# Edits to a minibinder against a Flavobacteriales transferase

The target was a transferase from unclassified Flavobacteriales, or possibly one domain of it.

Target sequence: MSKDTESKKKYGVRRLINKILQAIAKSSFLSGYMRARIQKLRGVHFDNVGTVFLGEDIIIDGICPSNVSIGDRCIITSGTKILTHFLDTESLSDHADYHFRFYVGKVVIENDVFIGMNCVIAKPVTIGKGAIIGANVVVTKDVPAGAVMVGSSAVNIKNFG

Starting binder sequence: GDDDDEEILDVIIDILEALLKAMERSDEDDEEIVSAIMRAIRAGRFVIAGRIDRAIDYAQAILSYDGLSPQIRRLARRLLAQLRRARRRQRRRQ

This is the structural model for those sequences.
């Protein structure tokens, strides 16, 4: 078996284990601290994992979980998704055969960050120390330390009666 | 109850961490290491489900591998001891 073929097989097994661990990390019967420990097993970087609380149904993209760093005392609440690979829009073609190119990038969540439910970290970003991200926010740019980020509120367009 | 499950799950996570490090240091896939990882995962699932007898089966199966490090074997024996204690408590409630 060639070295390249052996590396692909080893990568495939690790990817399978990573997917299984992601499925386990979603479990509601684990504590949030246990869910963080499982993400550390998947390769996510923590300085002090015992201080981090992860809600249920959190998805950390399995392509390169080692590109995610989470600081001390963070709370990331249920349903939040963190990407580690991103579409390269600079390489898109006008040709009939549409080519998508992806790159990996880093997501850094600094100490004391709170991330609300059902957020999406959709770009390589740094979320600064002490930032508060409201529910249902799509983060595409760095968030300054201490910032409070909110998403769109409901808009009433019609009442019946 | 929930405190006991967390202690057992902590040991299972310690076993998984050691096994994953061993797998990363190998130039080839080690079928014993991969199988031990899967058995540790299954043991954890059965602990969560309250199926302690099944968790014991998978923990014992980890110890059947001759190629595991002494550290991993010690952790697996600690896991078995905790599972057997949990089984005794479960049986007293029945």
């Amino acid at each position: 078996m060639s070295k390249d073929t052996e590396s692909k097989k080893k990568y495939g097994v690790r990817r399978l284990i990573n997917k299984i661990l992601q499925a386990i990390a979603k479990s509601s019967f684990l504590s949030g601290y246990m869910r963080a420990r499982i993400q550390k097993l998947r390769g996510v970087h923590f300085d002090n994992v015992g201080t981090v609380f992860l809600g249920e149904d959190i998805i950390i993209d399995g392509i390169c979980p080692s590109n995610v760093s989470i600081g001390d005392r963070c709370i990331i609440t249920s349903g939040t998704k963190i990407l580690t690979h991103f579409l390269d829009t600079e390489s898109l073609s006008d040709h009939a055969d549409y080519h998508f190119r992806f790159y990996v990038g880093k997501v850094v969540i600094e100490n004391d960050v709170f991330i609300g439910m059902n957020c999406v970290i959709a770009k390589p970003v740094t979320i600064g120390k002490g930032a508060i991200i409201g529910a249902n926010v799509v983060v595409t740019k760095d968030v300054p330390a201490g910032a409070v980020m909110v998403g769109s509120s409901a808009v009433n367009i019609k009442n019946f009666g | 109850g929930d405190d006991d499950d967390e202690e057992i799950l902590d040991v299972i996570i310690d076993i998984l961490e050691a096994l994953l490090k061993a797998m990363e240091r190998s130039d080839e896939d080690d079928e014993e290491i991969v199988s031990a990882i899967m058995r540790a995962i299954r043991a954890g699932r059965f602990v969560i489900a309250g199926r302690i007898d099944r968790a014991i089966d998978y923990a014992q199966a980890i110890l059947s591998y001759d190629g595991l490090s002494p550290q991993i074997r010690r952790l697996a024996r600690r896991l078995l001891a905790q599972l057997r204690r949990a089984r005794r408590r479960q049986r007293r409630r029945q």

All structures and binding changes described here were computational predictions, with none measured in the laboratory.

## 1. Gly44Met

The first round made the edit Gly44Met in binder helix 2, and computed binding went up sharply. Glycine had made no steady contact, whereas methionine packed against target Ile24. Binder Arg45 also reached Ile24 and binder Leu20 reached target Arg14, although binder Ile41 lost target Ile20. The longer side chain probably covered exposed hydrophobic surface, and replacing glycine may also have steadied the helix. This design became the template.

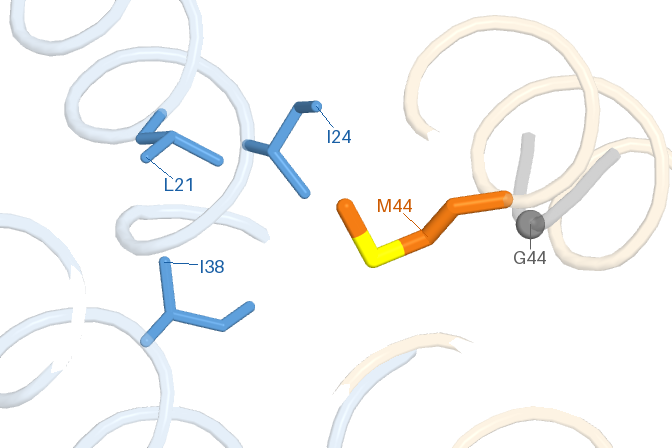
Gly44Met is shown with target Leu21, Ile24 and Ile38, with the old side chain in gray, the new one in orange and target residues in blue. The close-ups each come from a single predicted structure, whose polar contacts are dashed; the discussion ignores those that don't recur across predictions.

## 2. Glu17Asp and Ser26Thr

With Glu17Asp in binder helix 1 and Ser26Thr in the following loop, predicted binding was weaker. Asp17 still lay against target Leu41, and Thr26 kept the backbone hydrogen bond to target Lys10. Binder Ile41 even regained target Ile20. The contacts did not explain the decline, and neither edit was kept.

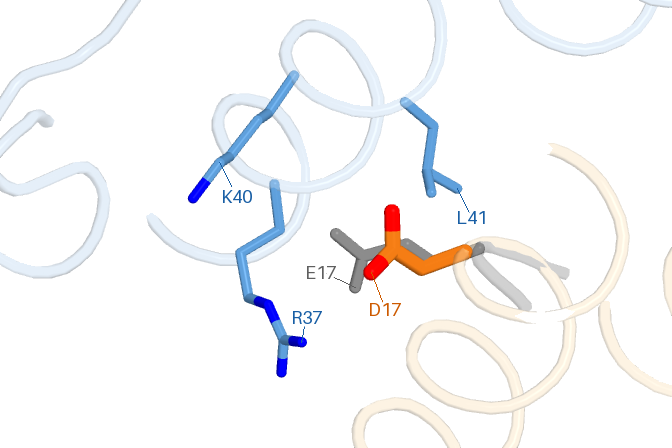
Glu17Asp is shown with target Arg37, Lys40 and Leu41.

## 3. Leu9Phe

The Leu9Phe variant, edited in binder helix 1, was expected to be a weaker binder than the template. Leucine had packed against target Met34, but phenylalanine met Leu30 in a target loop instead. The rigid ring may have fitted poorly beside Met34, a cost apparently not offset by its new partner or by renewed contact between binder Ile41 and target Ile20. Leu9 was retained.

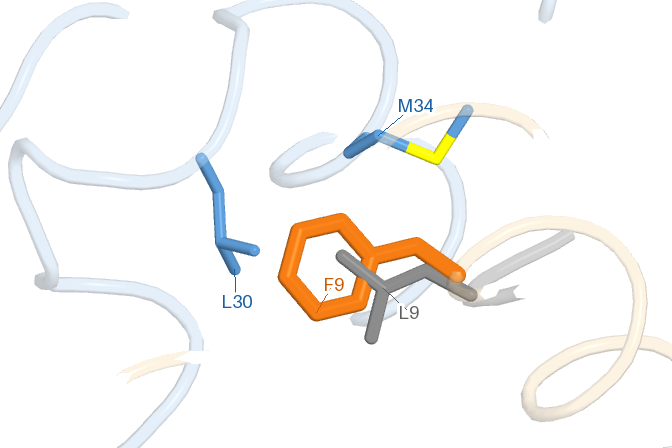
Leu9Phe is shown with target Leu30 and Met34.

## 4. Asp10Glu, Glu24Ile and Glu28Ala

This round combined Asp10Glu and Glu24Ile in binder helix 1 with the loop edit Glu28Ala, and computed binding fell steeply. In the template, binder Asp10 and Glu24 had formed salt bridges with target Arg37 and Arg14, respectively, while binder Glu28 only grazed target Glu6. The variant could not be placed reliably on the target, so its contacts were unknown. Removing the charge that paired with Arg14 was a plausible cause, but no edit was isolated. All three were discarded.

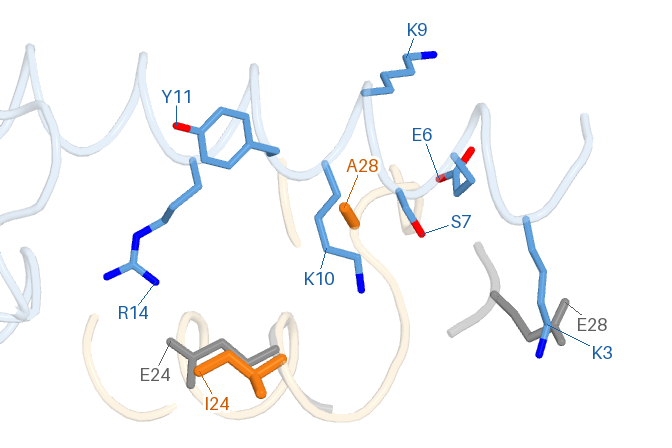
Glu24Ile and Glu28Ala are overlaid on the template's pose, near target residues including Glu6, Lys9, Lys10 and Arg14.

## 5. Asp29Leu and Ile48Met

Pairing Asp29Leu in the binder loop with Ile48Met in helix 2 gave stronger predicted binding. Asp29 had lacked a steady partner, whereas Leu29 packed against target Lys9, Lys10 and Val13 and made a backbone hydrogen bond to target Glu6. Lysine has a long hydrocarbon stem that can support such nonpolar packing.

Met48 kept isoleucine's contact with target Leu30 and exchanged target Phe29 for Ile24. Elsewhere, binder Glu24 gained a backbone hydrogen bond to target Lys10, and binder Ile41 recovered target Ile20. Either edit could have contributed, and both entered the template.

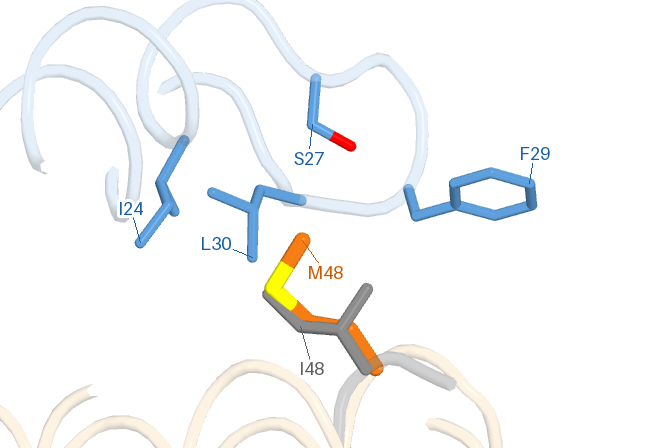
Ile48Met is shown with target Ile24, Ser27, Phe29 and Leu30.

## 6. Glu17Asp, Met23Phe and Arg45Ile

Computed binding went up when Glu17Asp and Met23Phe in binder helix 1 were combined with Arg45Ile in helix 2. Met23 had packed against target Arg14 and Ile17. Phe23 gave up Ile17 but lay against target Lys10, Val13 and Arg14, preserving the backbone hydrogen bond to Lys10. Its flat ring plausibly suited this surface of valine and long side-chain stems.

Ile45 met target Ile24 as arginine had, now without bringing a charge to that hydrophobic spot, and Asp17 remained against target Leu41. The gain could not be assigned to one edit, and all three were carried into the template.

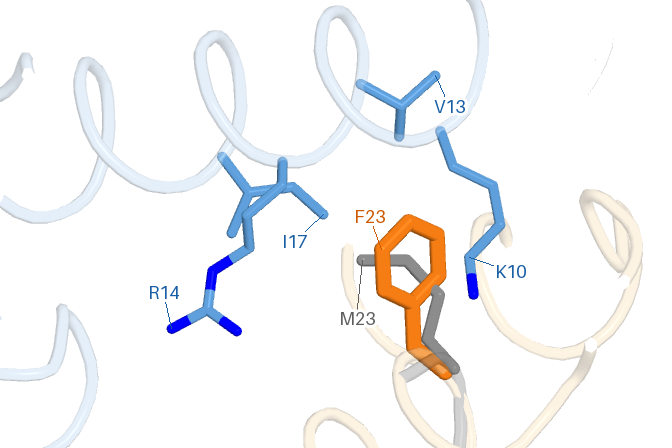
Met23Phe is shown with target Lys10, Val13, Arg14 and Ile17.

## 7. Leu20Ile and Met38Phe

Leu20Ile in binder helix 1 and Met38Phe in helix 2 together left predicted binding about the same. Binder Ile20 kept target Leu41 but lost leucine's contact with target Arg14. Phe38 added target Leu16 and Ile17 to methionine's one partner, target Ile20, from which binder Ile41 disengaged. Gains and losses may have cancelled, and the template was unchanged.

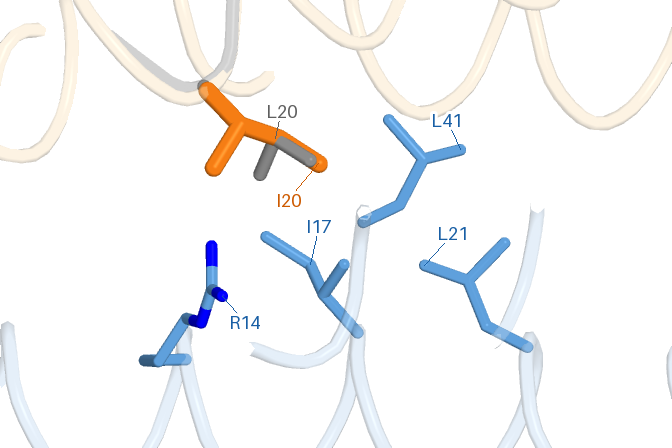
Leu20Ile is shown with target Arg14, Ile17, Leu21 and Leu41.

## 8. Asp27Pro, Asp30Asn and Ile41Met

The binder loop edits Asp27Pro and Asp30Asn, made with Ile41Met in helix 2, produced little change in computed binding. Before and after, binder position 27 only brushed target Lys10 and position 30 had no steady contact. Met41 kept target Ile20 and Leu21 and added Ile17. A flexible nonpolar side chain thus seemed acceptable there, but the edits were not adopted.

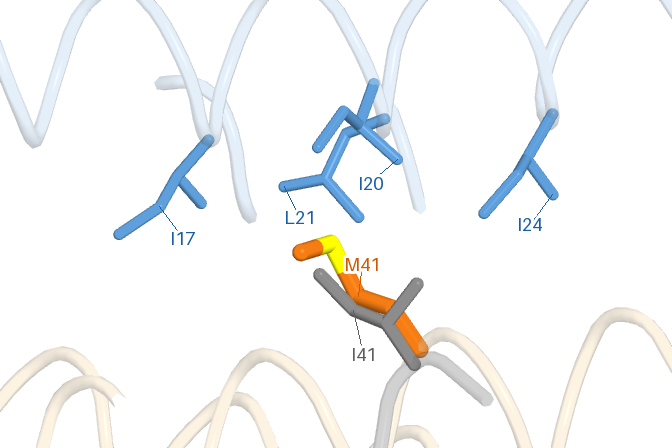
Ile41Met is shown with target Ile17, Ile20, Leu21 and Ile24.

## 9. Leu16Phe and Asp17Asn

A variant carrying Leu16Phe and Asp17Asn, neighbors in binder helix 1, was expected to be a much weaker binder. Both positions still touched target Leu41, and Phe16 also reached target Ile17 and Leu21, while binder Ile41 lost Leu21. The ring may have crowded helix 2 away from its partner. Asn17 also removed a negative charge near a basic target surface, so the cause remained unresolved. Both edits were dropped.

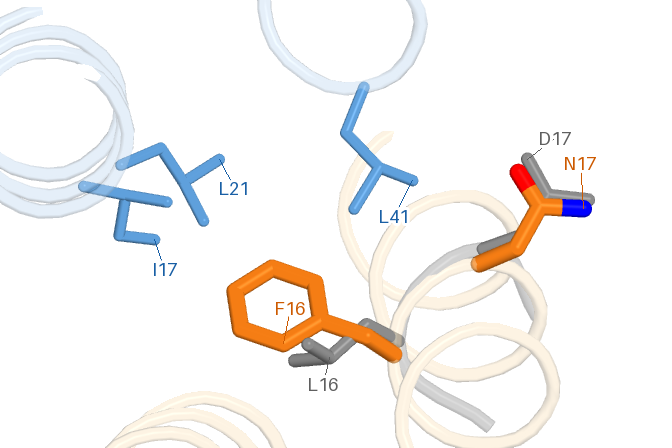
Leu16Phe and Asp17Asn are shown with target Ile17, Leu21 and Leu41.

## 10. Met48Gln

Predicted binding was weaker after Met48Gln in binder helix 2. Methionine had spanned target Ile24 and Leu30, whereas glutamine reached only Leu30. Because the two side chains are similar in length, the likely problem was a polar amide facing hydrophobic residues. Met48 stayed in the template.

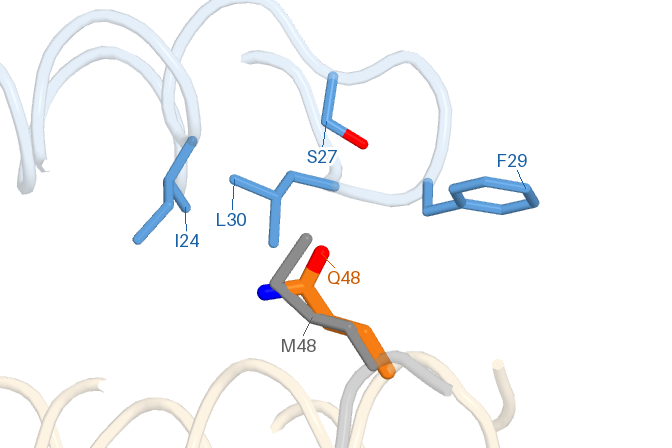
Met48Gln is shown with target Ile24, Ser27, Phe29 and Leu30.

## 11. Asp10Glu

Tested alone in binder helix 1, Asp10Glu left computed binding essentially level. The salt bridge from aspartate to target Arg37 gave way to marginal contact with target Met34 and Arg37. That bridge therefore seemed dispensable, perhaps because binder Asp14 also paired with Arg37. The result pointed toward the other two edits as the source of the decline in round 4, although the templates differed. Asp10 was retained.

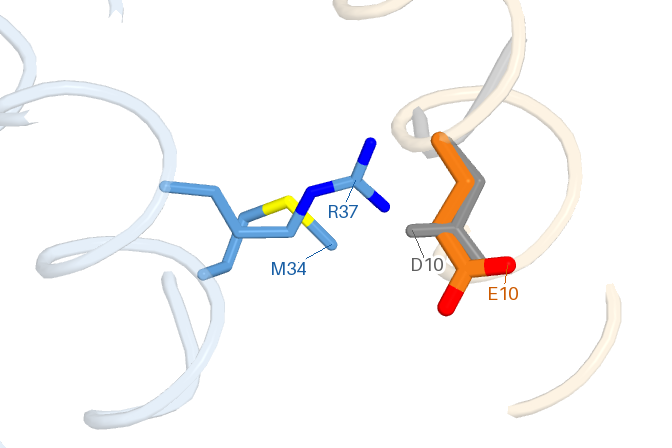
Asp10Glu is shown with target Met34 and Arg37.

## 12. Ser26Glu

The binder loop edit Ser26Glu made no appreciable difference to predicted binding. Like serine and the earlier threonine, glutamate kept the backbone hydrogen bond to target Lys10, and its charge formed no new salt bridge. This contact appeared to depend on the path of the loop more than on the side chain. The template kept Ser26.

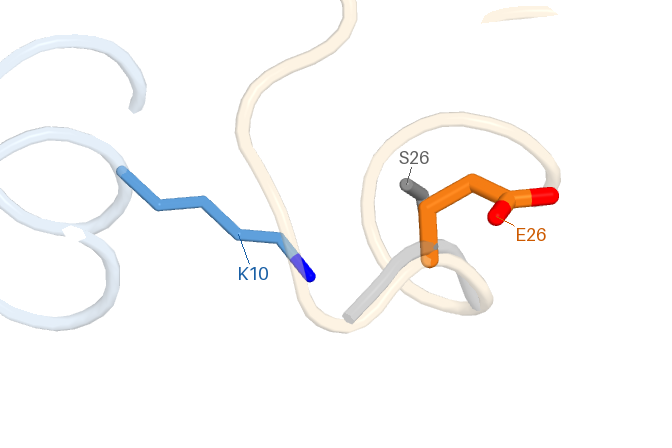
Ser26Glu is shown with target Lys10.

## 13. Ile41Trp

With Ile41Trp in binder helix 2, computed binding went down sharply. Tryptophan kept target Ile20 but exchanged target Leu21 for Ile24. Binder Ile45 and Met48 both lost Ile24, and binder Ile13 lost target Leu41. In a space that had accommodated isoleucine or methionine, the bulky indole probably acted as a wedge and disturbed the packing of both helices. The edit was rejected.

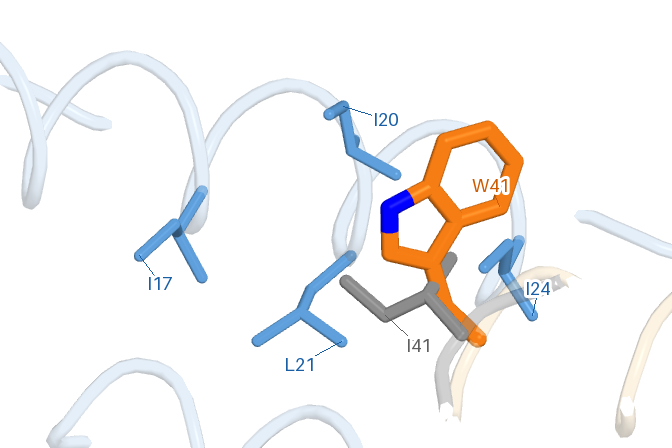
Ile41Trp is shown with target Ile17, Ile20, Leu21 and Ile24.

## 14. Glu6Ala, Arg78Glu and Leu83Ala

This round joined Glu6Ala in binder helix 1 to Arg78Glu and Leu83Ala in helix 4, and the variant was expected to bind about as well as the template. Binder Glu6 had hydrogen-bonded to target Ser31, while alanine only skimmed target Met34. Binder Glu28 gained contact with target Glu6. Neither helix 4 position engaged the target steadily, before or after. The Ser31 bond appeared nonessential, and none of the edits was kept.

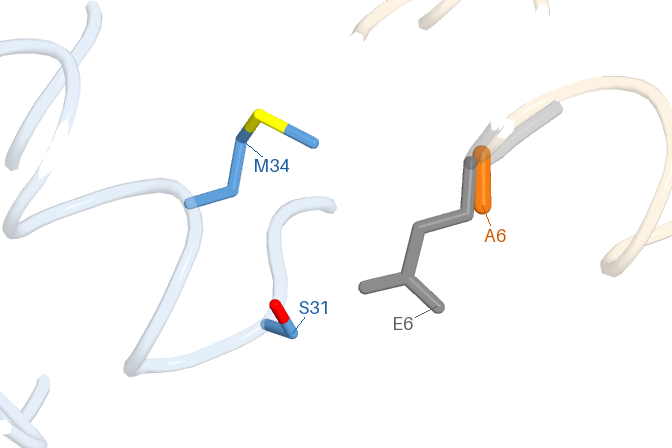
Glu6Ala is shown with target Ser31 and Met34.

## 15. Leu20Ile and Ile41Met

When Leu20Ile in binder helix 1 was paired with Ile41Met in helix 2, predicted binding held roughly steady. As before, binder Ile20 kept target Leu41 and lost target Arg14, while Met41 added target Ile17 to Ile20 and Leu21. Binder Met38 gained target Leu16, and binder Glu6 lost its hydrogen bond to target Ser31. These conservative edits seemed merely to redistribute contacts, and the template stood.

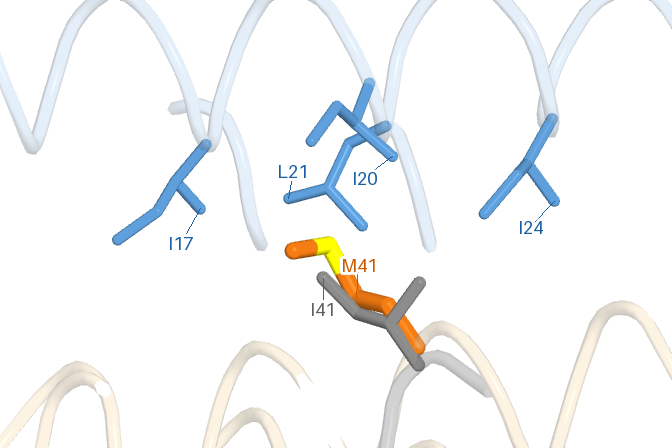
Ile41Met is shown with target Ile17, Ile20, Leu21 and Ile24.

## 16. Glu6Tyr, Ile13Val and Ile41Lys

Glu6Tyr and Ile13Val in binder helix 1, together with Ile41Lys in helix 2, gave far weaker predicted binding. No reliable bound arrangement emerged. In the template, binder Glu6 had bonded to target Ser31, binder Ile13 had packed against target Met34, Arg37 and Leu41, and binder Ile41 against target Ile20 and Leu21. Burying a lysine charge was a likely penalty, but the shorter valine or the bulky tyrosine could also have contributed. The edits were discarded.

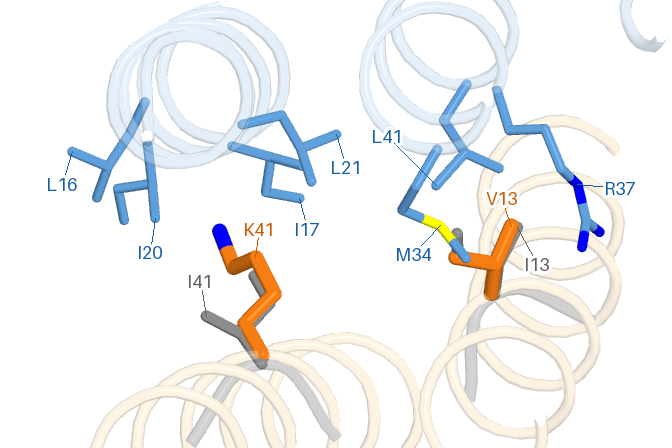
Ile41Lys and Ile13Val are shown with target residues including Ile20, Leu21, Met34, Arg37 and Leu41.

## Final design

The best design was the template from round 6, carrying Glu17Asp, Met23Phe, Asp29Leu, Gly44Met, Arg45Ile and Ile48Met. Its interface was modelled with confidence, and it was expected to be a much stronger binder than the starting design.

Final binder sequence: GDDDDEEILDVIIDILDALLKAFERSDELDEEIVSAIMRAIRAMIFVMAGRIDRAIDYAQAILSYDGLSPQIRRLARRLLAQLRRARRRQRRRQ

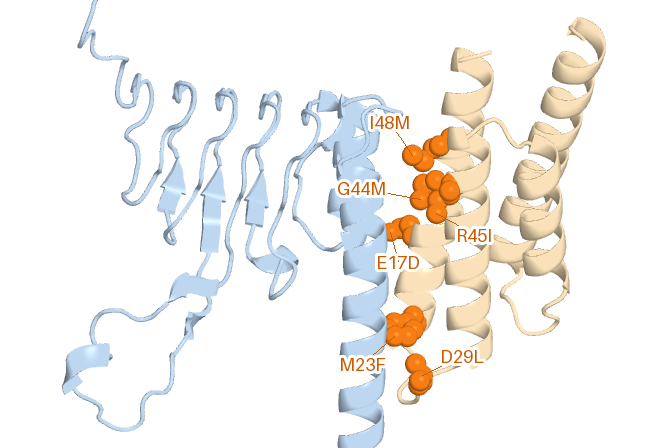
The final complex is shown with the target in pale blue, the binder in pale orange and side chains that differ from the start as orange spheres.

## What the predictions favored

The predictions favored nonpolar side chains along binder helix 2, where Val34, Ile37, Met38, Ile41, Met44, Ile45 and Met48 covered target Val13, Ile17, Ile20, Leu21, Ile24 and Leu30. Methionine at position 44 was the only gain traced to a single edit. Position 41 suited isoleucine or methionine, and position 48 preferred methionine to glutamine.

On helix 1, the aliphatic binder residues Leu9, Ile13, Leu16 and Leu20 covered target Met34 and Leu41. Binder Phe23 and the loop residue Leu29, each introduced alongside other edits, supplied nonpolar packing around target Lys9, Lys10, Val13 and Arg14. Acidic binder residues met the target arginines, with Asp10 and Asp14 at Arg37 and Glu24 at Arg14. The Asp10 bridge and the hydrogen bond to target Ser31 each appeared dispensable.

The predictions disfavored phenylalanine at binder position 9, tryptophan at 41 and glutamine at 48. Combined edits also suggested, less certainly, avoiding phenylalanine at 16, lysine at 41 and loss of the acid at 17 or 24. Overall, they favored covering open hydrophobic surface without crowding side chains that were already packed.